Researcher: The target is a tail assembly chaperone from unclassified Queuovirinae: MTSKISFKQFKTRDLVASRPTVKIPIYILGVGALENQYLEIVSQYDDKYRQAQAQFWVDCAEMSFGDLKDKEKDELQLRLRAKQMASLVVGWTFEEECNLENATEFLYQNPNMFDAVNVSAAKDEDFFGLRLEGSQKESDS

The starting design is a 63-residue minibinder: MTREEMKLRLAALMQRKYDVAQRIVRRLVKKYVGDPVKGKALFNEIMQEVQNALVEELRKLIQ

Modelled complex:
């Protein structure tokens, strides 16, 4: 009854490339949850997010060559961090266009939502689900 | 070495240090923190501190 399984059926890179998304609710500090409002995000494995992670360091190096005062560098660093996270955001319910610039500003201004995107993008089971009959879900990382 | 080449090499170095730290922190948090919600929050907090430290190192190396 026991049989070996082939590793060749496990093509997670193809699943990642299809860019599955999840919706996460929007909470605004001092206001609360916004009814029927959400961000739509991709997983932490998304190629654009991986590129944004690398670009963050390039942008920080460029910032370090510039003439900004330390306070201005600190603020720019926070915006660059938000830009990195904003690359995960591929849709939303706001009236403004969902693009990198707008998502960057939203996440820069709303650190609780920055944290929510970061945590939610790491929940693999929300994006990929069970892919092997009978397998048990392990803890996510 | 040109300014552009230095920028790219230093950025790549910081990324490698970040990746190493991330693997270590992920392993330790998973080992010692049983609550998945608390573990993810702590992991994110630590990695933000790691990122801050590496950006500061990068700023010093270039100046």
């Amino acid at each position: 009854m026991t049989s070996k399984i082939s590793f060749k059926q496990f093509k997670t890179r193809d699943l990642v490339a299809s860019r599955p998304t999840v919706k996460i609710p929007i909470y605004i500090l001092g206001v609360g949850a916004l009814e029927n409002q959400y961000l739509e995000i991709v997983s932490q494995y998304d190629d654009k997010y991986r590129q944004a992670q690398a670009q963050f360091w390039v942008d920080c190096a460029e910032m370090s060559f510039g003439d900004l005062k330390d306070k201005e560098k600190d603020e720019l660093q926070l915006r660059l961090r938000a830009k990195q996270m904003a690359s995960l955001v591929v849709g939303w319910t706001f009236e403004e266009e969902c693009n990198l610039e707008n998502a960057t500003e939203f996440l820069y201004q709303n650190p609780n939502m920055f944290d929510a995107v970061n945590v939610s993008a790491a929940k693999d089971e929300d994006f990929f689900g069970l892919r092997l009959e009978g397998s048990q879900k392990e803890s996510d990382s | 070495m040109t300014r552009e080449e230095m920028k790219l090499r230093l950025a790549a170095l910081m990324q490698r240090k970040y990746d190493v730290a991330q693997r270590i922190v992920r392993r330790l948090v998973k080992k010692y923190v049983g609550d998945p919600v608390k573990g993810k929050a702590l992991f994110n907090e630590i990695m933000q501190e790691v990122q801050n430290a590496l950006v500061e190192e990068l700023r010093k190396l270039i100046q």

How does it sit?

Modeller: Two binder helices lie against a mostly helical patch around target Trp57, which touches binder Ala11, Met14, Gln15, Tyr18, Gln51, Leu54 and Val55. Binder Arg3 and Lys7 form salt bridges with target Glu62. All structures and outcomes here are computed predictions, not measurements.

Researcher: Binder Ala11, in the first helix, rests against target Trp57 and Val58. Would the Ala11→Leu variant be preferred over the starting design?

Modeller: No, the start is predicted to bind far better. The variant has no reliable pose, so its contacts are unknown. Leucine is probably too bulky for this space.

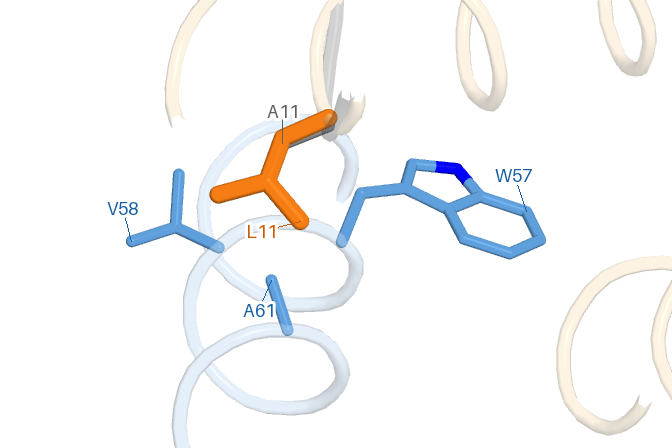
Ala11→Leu laid onto the earlier pose, with the old side chain gray, the new one orange, and target Trp57, Val58 and Ala61 blue. In every panel, a dashed line is a polar contact in that particular model; the discussion ignores those that don't recur across predictions.

Researcher: Binder Gln15 also leans on target Trp57. Is Gln15→Arg likely to hurt the interaction?

Modeller: Yes, it is predicted to hurt. Arginine contacts target Ala54 and Trp57, but binder Asn52 loses its hydrogen bond to target Gln77. A longer, charged side chain may fit poorly here.

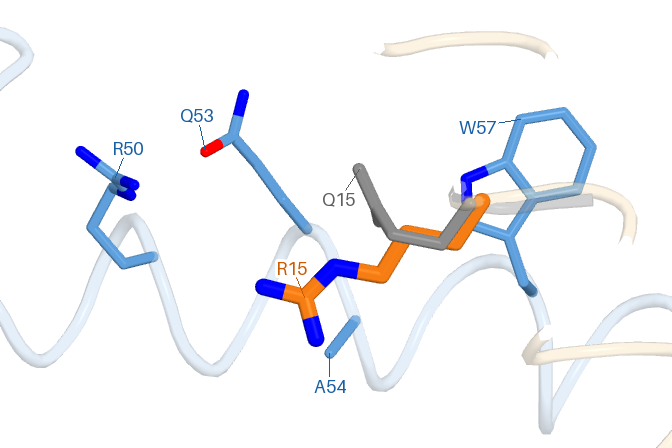
Gln15→Arg beside target Arg50, Gln53, Ala54 and Trp57.

Researcher: In the second helix, binder Leu58 touches target Cys60 and Ala61. Tell me plainly whether Leu58→His helps or harms binding.

Modeller: It harms predicted binding. Histidine meets target Trp57 and Val58 in a shifted pose, and binder Lys7 leaves target Val58 and Ala61. A polar ring may suit this hydrophobic patch poorly.

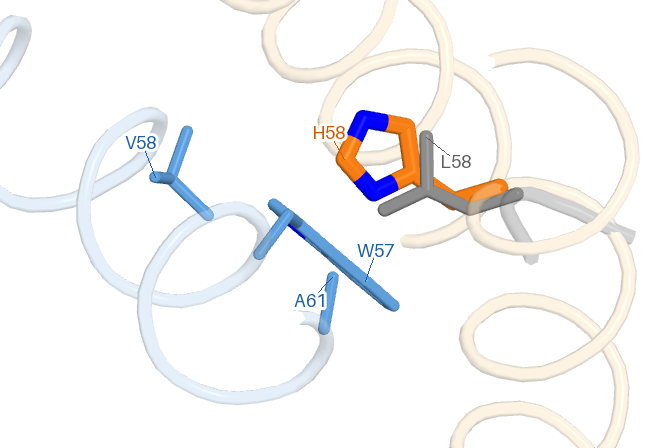
Leu58→His with target Trp57, Val58 and Ala61, the old binder laid onto the new pose.

Researcher: Binder Glu4, early in the first helix, has no steady target contact. Does Glu4→Gln raise, lower or preserve binding?

Modeller: It raises predicted binding, and this variant becomes the running best. Glutamine only grazes target Gln55, but the pose shifts. Binder Ala11 and Gln15 gain contacts with target Ala54 and Gln53 respectively, and binder Gln48 hydrogen-bonds to target Gln77, while binder Arg3 and Lys7 lose some packing. Removing the negative charge may favor this seating.

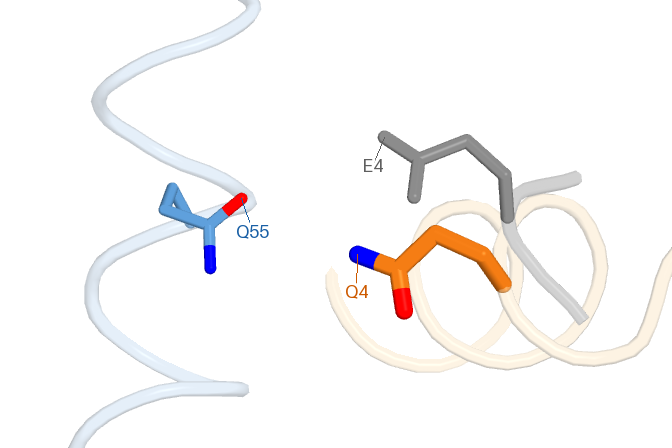
Glu4→Gln near target Gln55, the old binder laid onto the new pose.

Researcher: Binder Asn52, in the second helix, now just brushes target Gln77. How does Asn52→Asp affect the thermodynamic favorability of binding?

Modeller: It goes down sharply in the prediction. Aspartate forms a salt bridge with target Arg81, but the binder moves, and its Gln15 loses packing with target Gln53 and a hydrogen bond to target Trp57. The new charge pair may draw it out of a better arrangement.

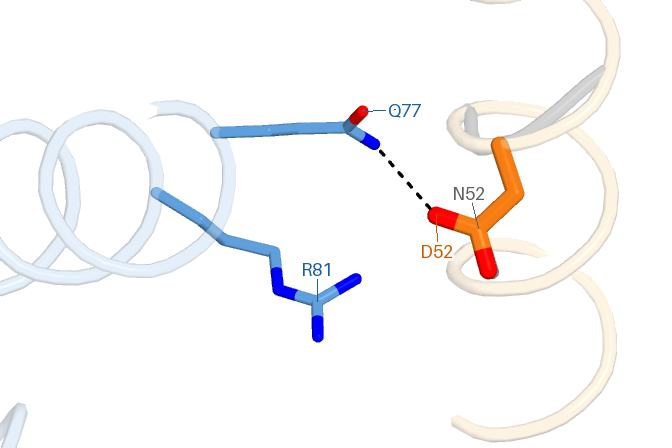
Asn52→Asp with target Gln77 and Arg81, the old binder laid onto the new pose.

Researcher: In the running best, binder Gln15 has those contacts with target Gln53 and Trp57. Would the Gln15→Val variant be preferred?

Modeller: No, the running best is predicted to bind far better. Valine touches target Trp57, but its side chain cannot hydrogen-bond. Contacts gained elsewhere apparently cannot replace glutamine's reach and polar tip.

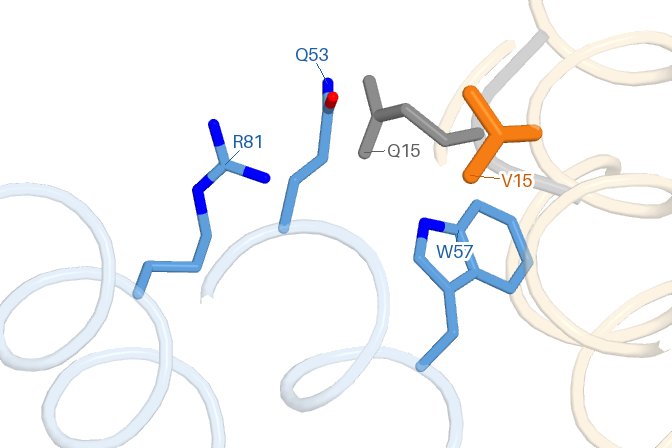
Gln15→Val with target Gln53, Trp57 and Arg81.

Researcher: Binder Val29, in the first helix, makes no lasting target contact. Is Val29→Thr likely to hurt?

Modeller: Yes, the predicted loss is large. Threonine makes no steady contact either, yet the pose changes and binder Ala11, Gln15 and Gln48 lose their recently gained contacts. An effect on the binder's own packing is possible, but the contacts don't explain the shift.

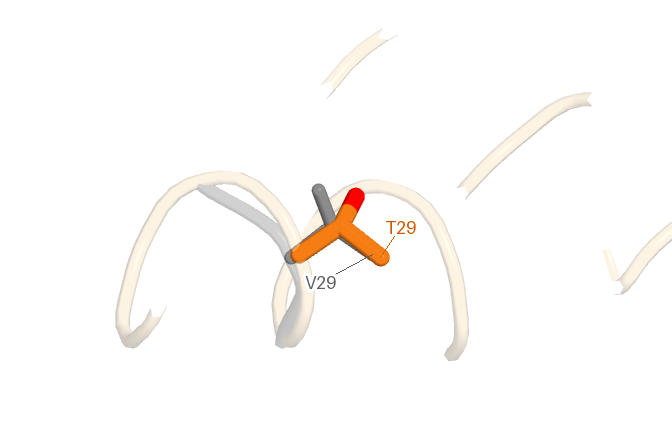
Val29→Thr, the old binder laid onto the new pose, with no target residue close enough to draw.

Researcher: Binder Ile62, near the chain's end, lightly touches target Ala61 and Glu62. Does Ile62→Leu help or harm?

Modeller: Neither, in the prediction, so isoleucine stays. Leucine skims target Ala61, and such slight contact probably makes branching unimportant.

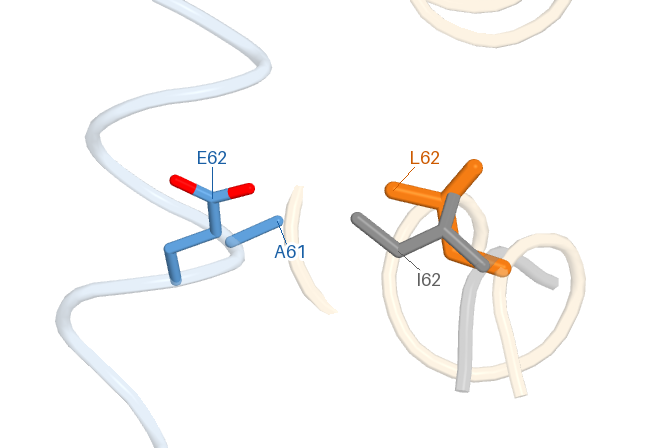
Ile62→Leu near target Ala61 and Glu62.

Researcher: Binder Leu54 sits against target Trp57. Indicate whether Leu54→Val raises, lowers or preserves binding.

Modeller: It preserves predicted binding and is not adopted. Valine still reaches target Trp57, although binder Met14 loses touch with that ring. A smaller hydrophobic side chain seems sufficient.

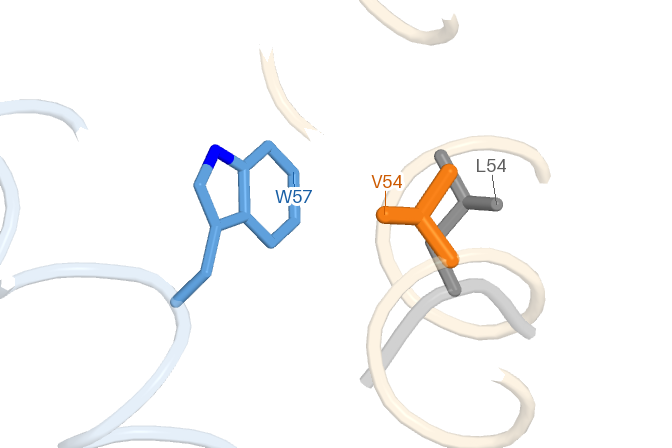
Leu54→Val beside target Trp57.

Researcher: Binder Ala11 currently rests on target Ala54. How does Ala11→Gly affect the favorability of binding?

Modeller: It is predicted to go up, and this mutation joins Glu4→Gln in the running best. Glycine lightly touches target Ala54, Trp57 and Val58, and binder Lys7 regains its packing against target Val58. Glycine usually costs helix stability, but here dropping the methyl group may let the two surfaces settle together.

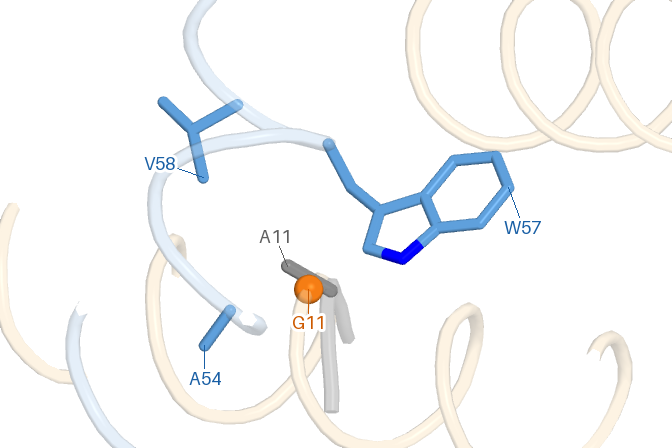
Ala11→Gly with target Ala54, Trp57 and Val58.

Researcher: Binder Val55 contacts target Trp57 and Cys60. Would Val55→Ile be preferred over the new running best?

Modeller: No, neither is predicted to bind better, so valine stays. Isoleucine touches the same residues, suggesting that its extra carbon fits but adds little.

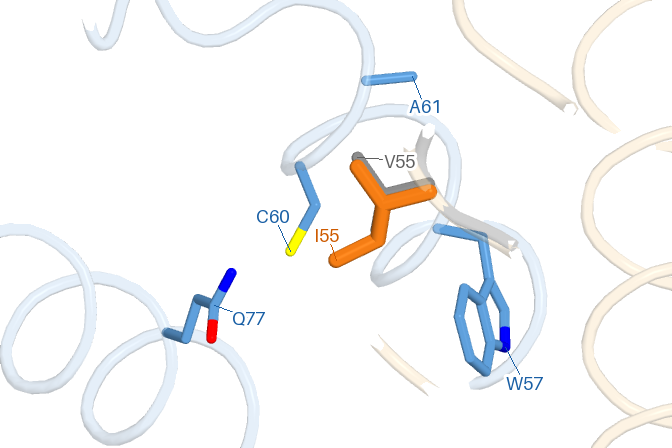
Val55→Ile with target Trp57, Cys60, Ala61 and Gln77.

Researcher: Binder Gln15 still touches target Gln53 and hydrogen-bonds to target Trp57. Is Gln15→Arg likely to hurt in this background?

Modeller: Yes, predicted binding falls steeply. Arginine lies against both residues and hydrogen-bonds to target Gln53 instead, but it comes close to target Arg50, where the positive charges probably repel. Binder Arg59 also loses its hydrogen bonds to the target backbone.

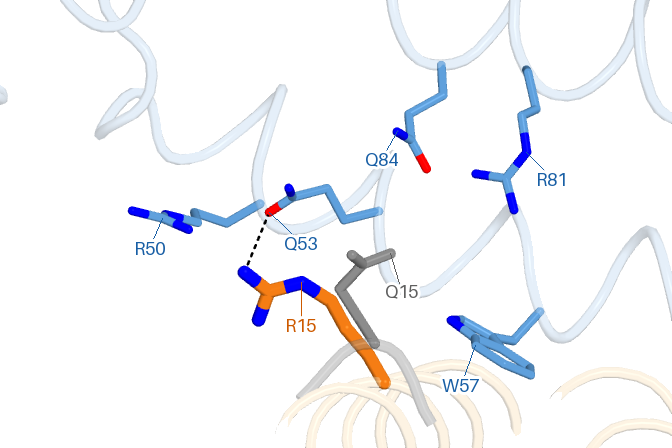
Gln15→Arg among target Arg50, Gln53, Trp57, Arg81 and Gln84.

Researcher: In the running best, binder Arg59 bonds to the backbone of target Cys60 and Ala61 and rests against the latter. Does Arg59→Lys help or harm?

Modeller: Neither, really, as modelled, and arginine stays. Lysine lies against target Ala61 and Ser64 without those hydrogen bonds, which suggests they are dispensable.

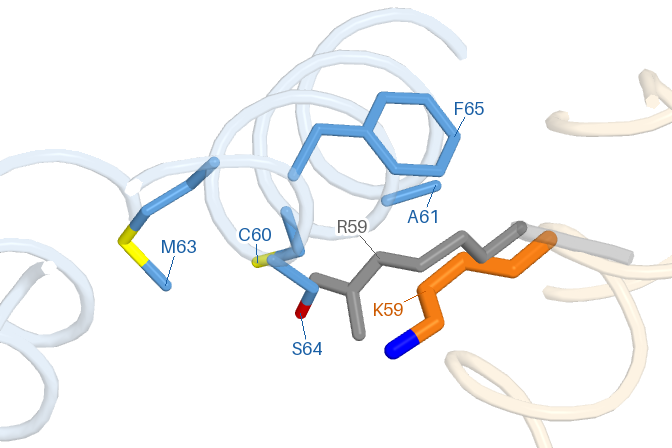
Arg59→Lys with target Cys60, Ala61, Met63, Ser64 and Phe65.

Researcher: From those same contacts with target Cys60 and Ala61, does Arg59→Phe raise, lower or preserve binding?

Modeller: It preserves computed binding, leaving the running best unchanged. The ring meets target Ala61 and Phe65, and binder Val55 also reaches target Ala61. Hydrophobic packing may offset the lost polar contacts.

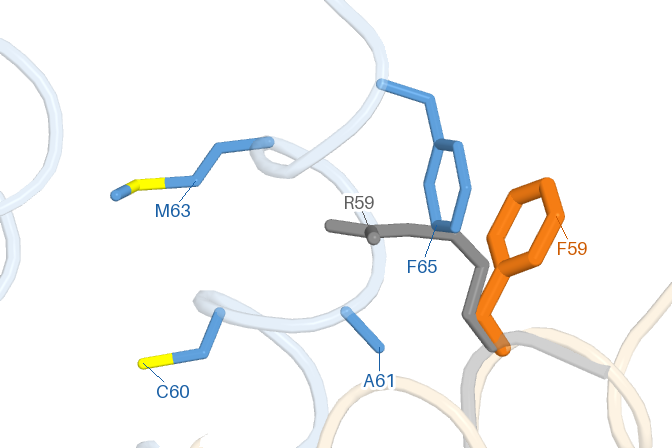
Arg59→Phe with target Cys60, Ala61, Met63 and Phe65.

Researcher: Binder Leu8, in the first helix, lies against target Ala54 and Gln55. How does Leu8→Glu affect the favorability of binding?

Modeller: It is predicted to go down. Glutamate only brushes target Ala54, and binder Gln48 loses its hydrogen bond to target Gln77. A carboxylate is costly to take out of water and probably a poor substitute for leucine's nonpolar packing.

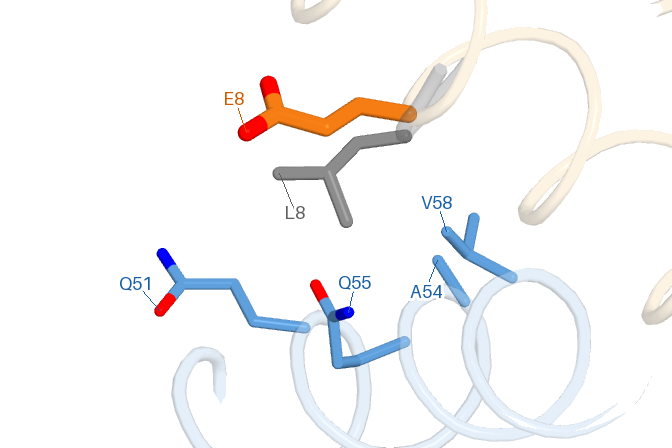
Leu8→Glu with target Gln51, Ala54, Gln55 and Val58.

Researcher: Binder Leu58 now contacts target Trp57, Val58 and Ala61. Would Leu58→Ala be preferred over the running best?

Modeller: No, predicted binding is about equal, and leucine stays. Alanine just reaches target Trp57 and Ala61, and binder Arg59 loses its bonds to the target backbone. Bulk seems optional here, so histidine's earlier penalty more likely reflects its polarity or shape, although the background differed.

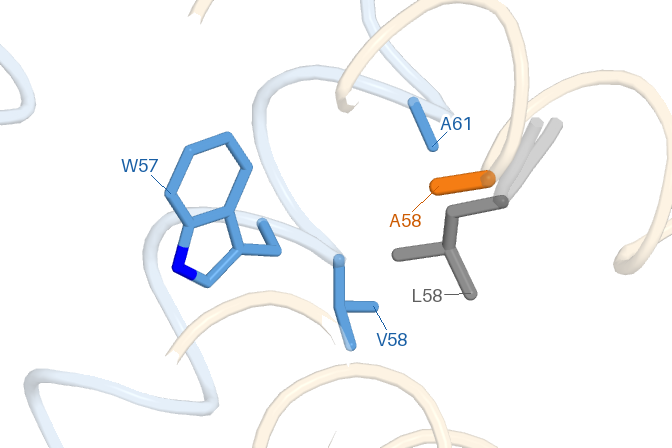
Leu58→Ala beside target Trp57, Val58 and Ala61.

Researcher: Binder Gln4 grazes target Gln55. Is Gln4→Tyr likely to hurt?

Modeller: No, the interaction is expected to stay about the same, and glutamine is kept. Tyrosine skims target Gln51 and Gln55, while binder Leu8 gains contact with target Gln51. Two quite different neutral residues perform alike, supporting the idea that the earlier gain came from removing glutamate's charge.

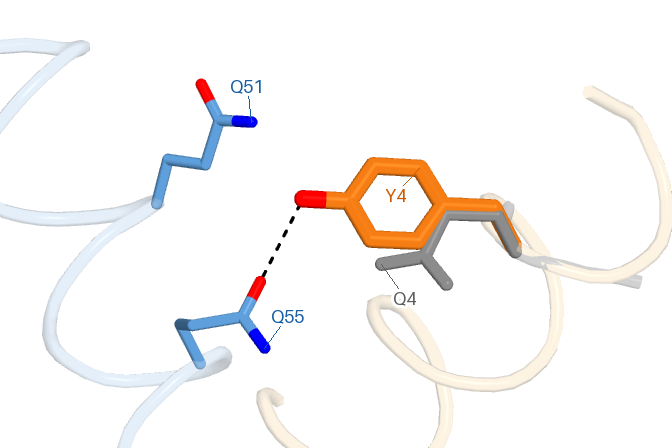
Gln4→Tyr near target Gln51 and Gln55.

Researcher: Binder Tyr18 leans on target Trp57. Tell me plainly whether Tyr18→Trp helps or harms.

Modeller: Neither, by prediction, so tyrosine remains. Tryptophan keeps that contact and adds one with target Arg81. Either aromatic ring appears to cover this spot adequately.

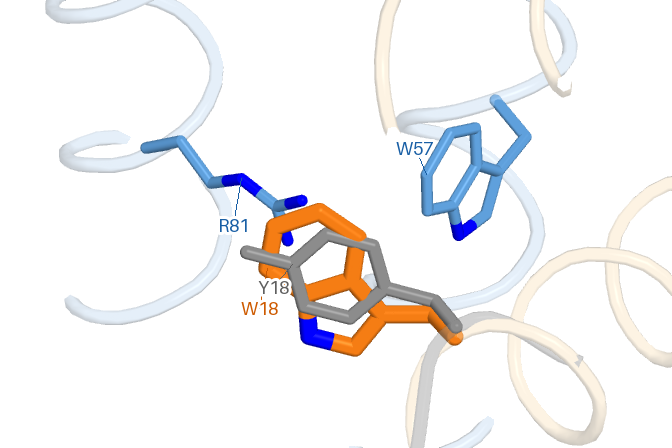
Tyr18→Trp with target Trp57 and Arg81.

Researcher: Binder Gln48, in the second helix, hydrogen-bonds to target Gln77. Does Gln48→Asn raise, lower or preserve binding?

Modeller: It preserves predicted binding and is not carried forward. The shorter amide hardly reaches target Gln77 and loses the bond, so that bond alone probably contributes little.

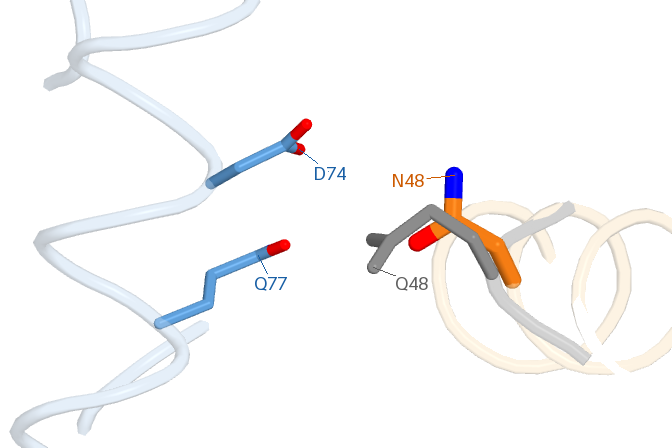
Gln48→Asn near target Asp74 and Gln77.

Researcher: Which design is best overall?

Modeller: The Glu4→Gln/Ala11→Gly variant, which has a confidently modelled interface and is predicted to bind far better than the start: MTRQEMKLRLGALMQRKYDVAQRIVRRLVKKYVGDPVKGKALFNEIMQEVQNALVEELRKLIQ

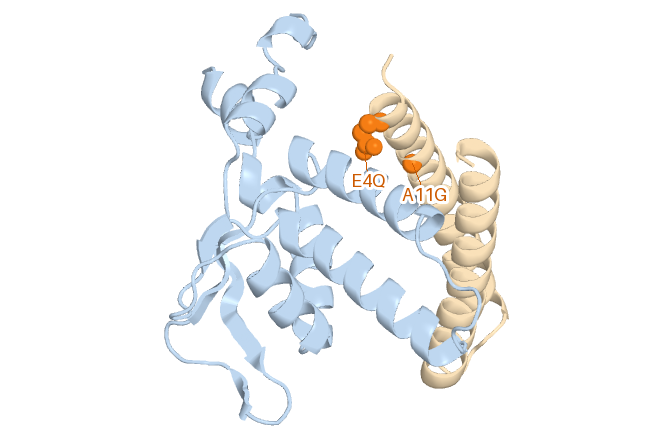
The final complex, with the target pale blue, the binder pale orange, and Glu4→Gln/Ala11→Gly marked by orange spheres.

Researcher: What does this target want from a binder?

Modeller: The predictions favor two helices enclosing target Trp57 with binder Met14, Gln15, Tyr18, Gln51, Leu54, Val55 and Leu58. Around that core, binder Gln51 hydrogen-bonds to target Gln77 and Arg81, and binder Lys7 pairs with target Glu62, though no variant tests those two positions directly.

The clearest preferences lie on the binder's first helix: a neutral residue at 4, leucine's nonpolar packing at 8, minimal size at 11 with glycine best, and glutamine at 15. There is more freedom elsewhere. Taken one at a time, either tyrosine or tryptophan serves at 18, aliphatic swaps are tolerated at 54, 55, 58 and 62, asparagine works at 48, and lysine or phenylalanine at 59.

The predictions disfavor glutamate at binder positions 4 and 8, bulk at 11, arginine or valine at 15, threonine at 29, aspartate at 52 and histidine at 58. A new salt bridge or a change away from the interface can accompany a much poorer predicted fit, so each mutation is best judged by how the whole binder sits.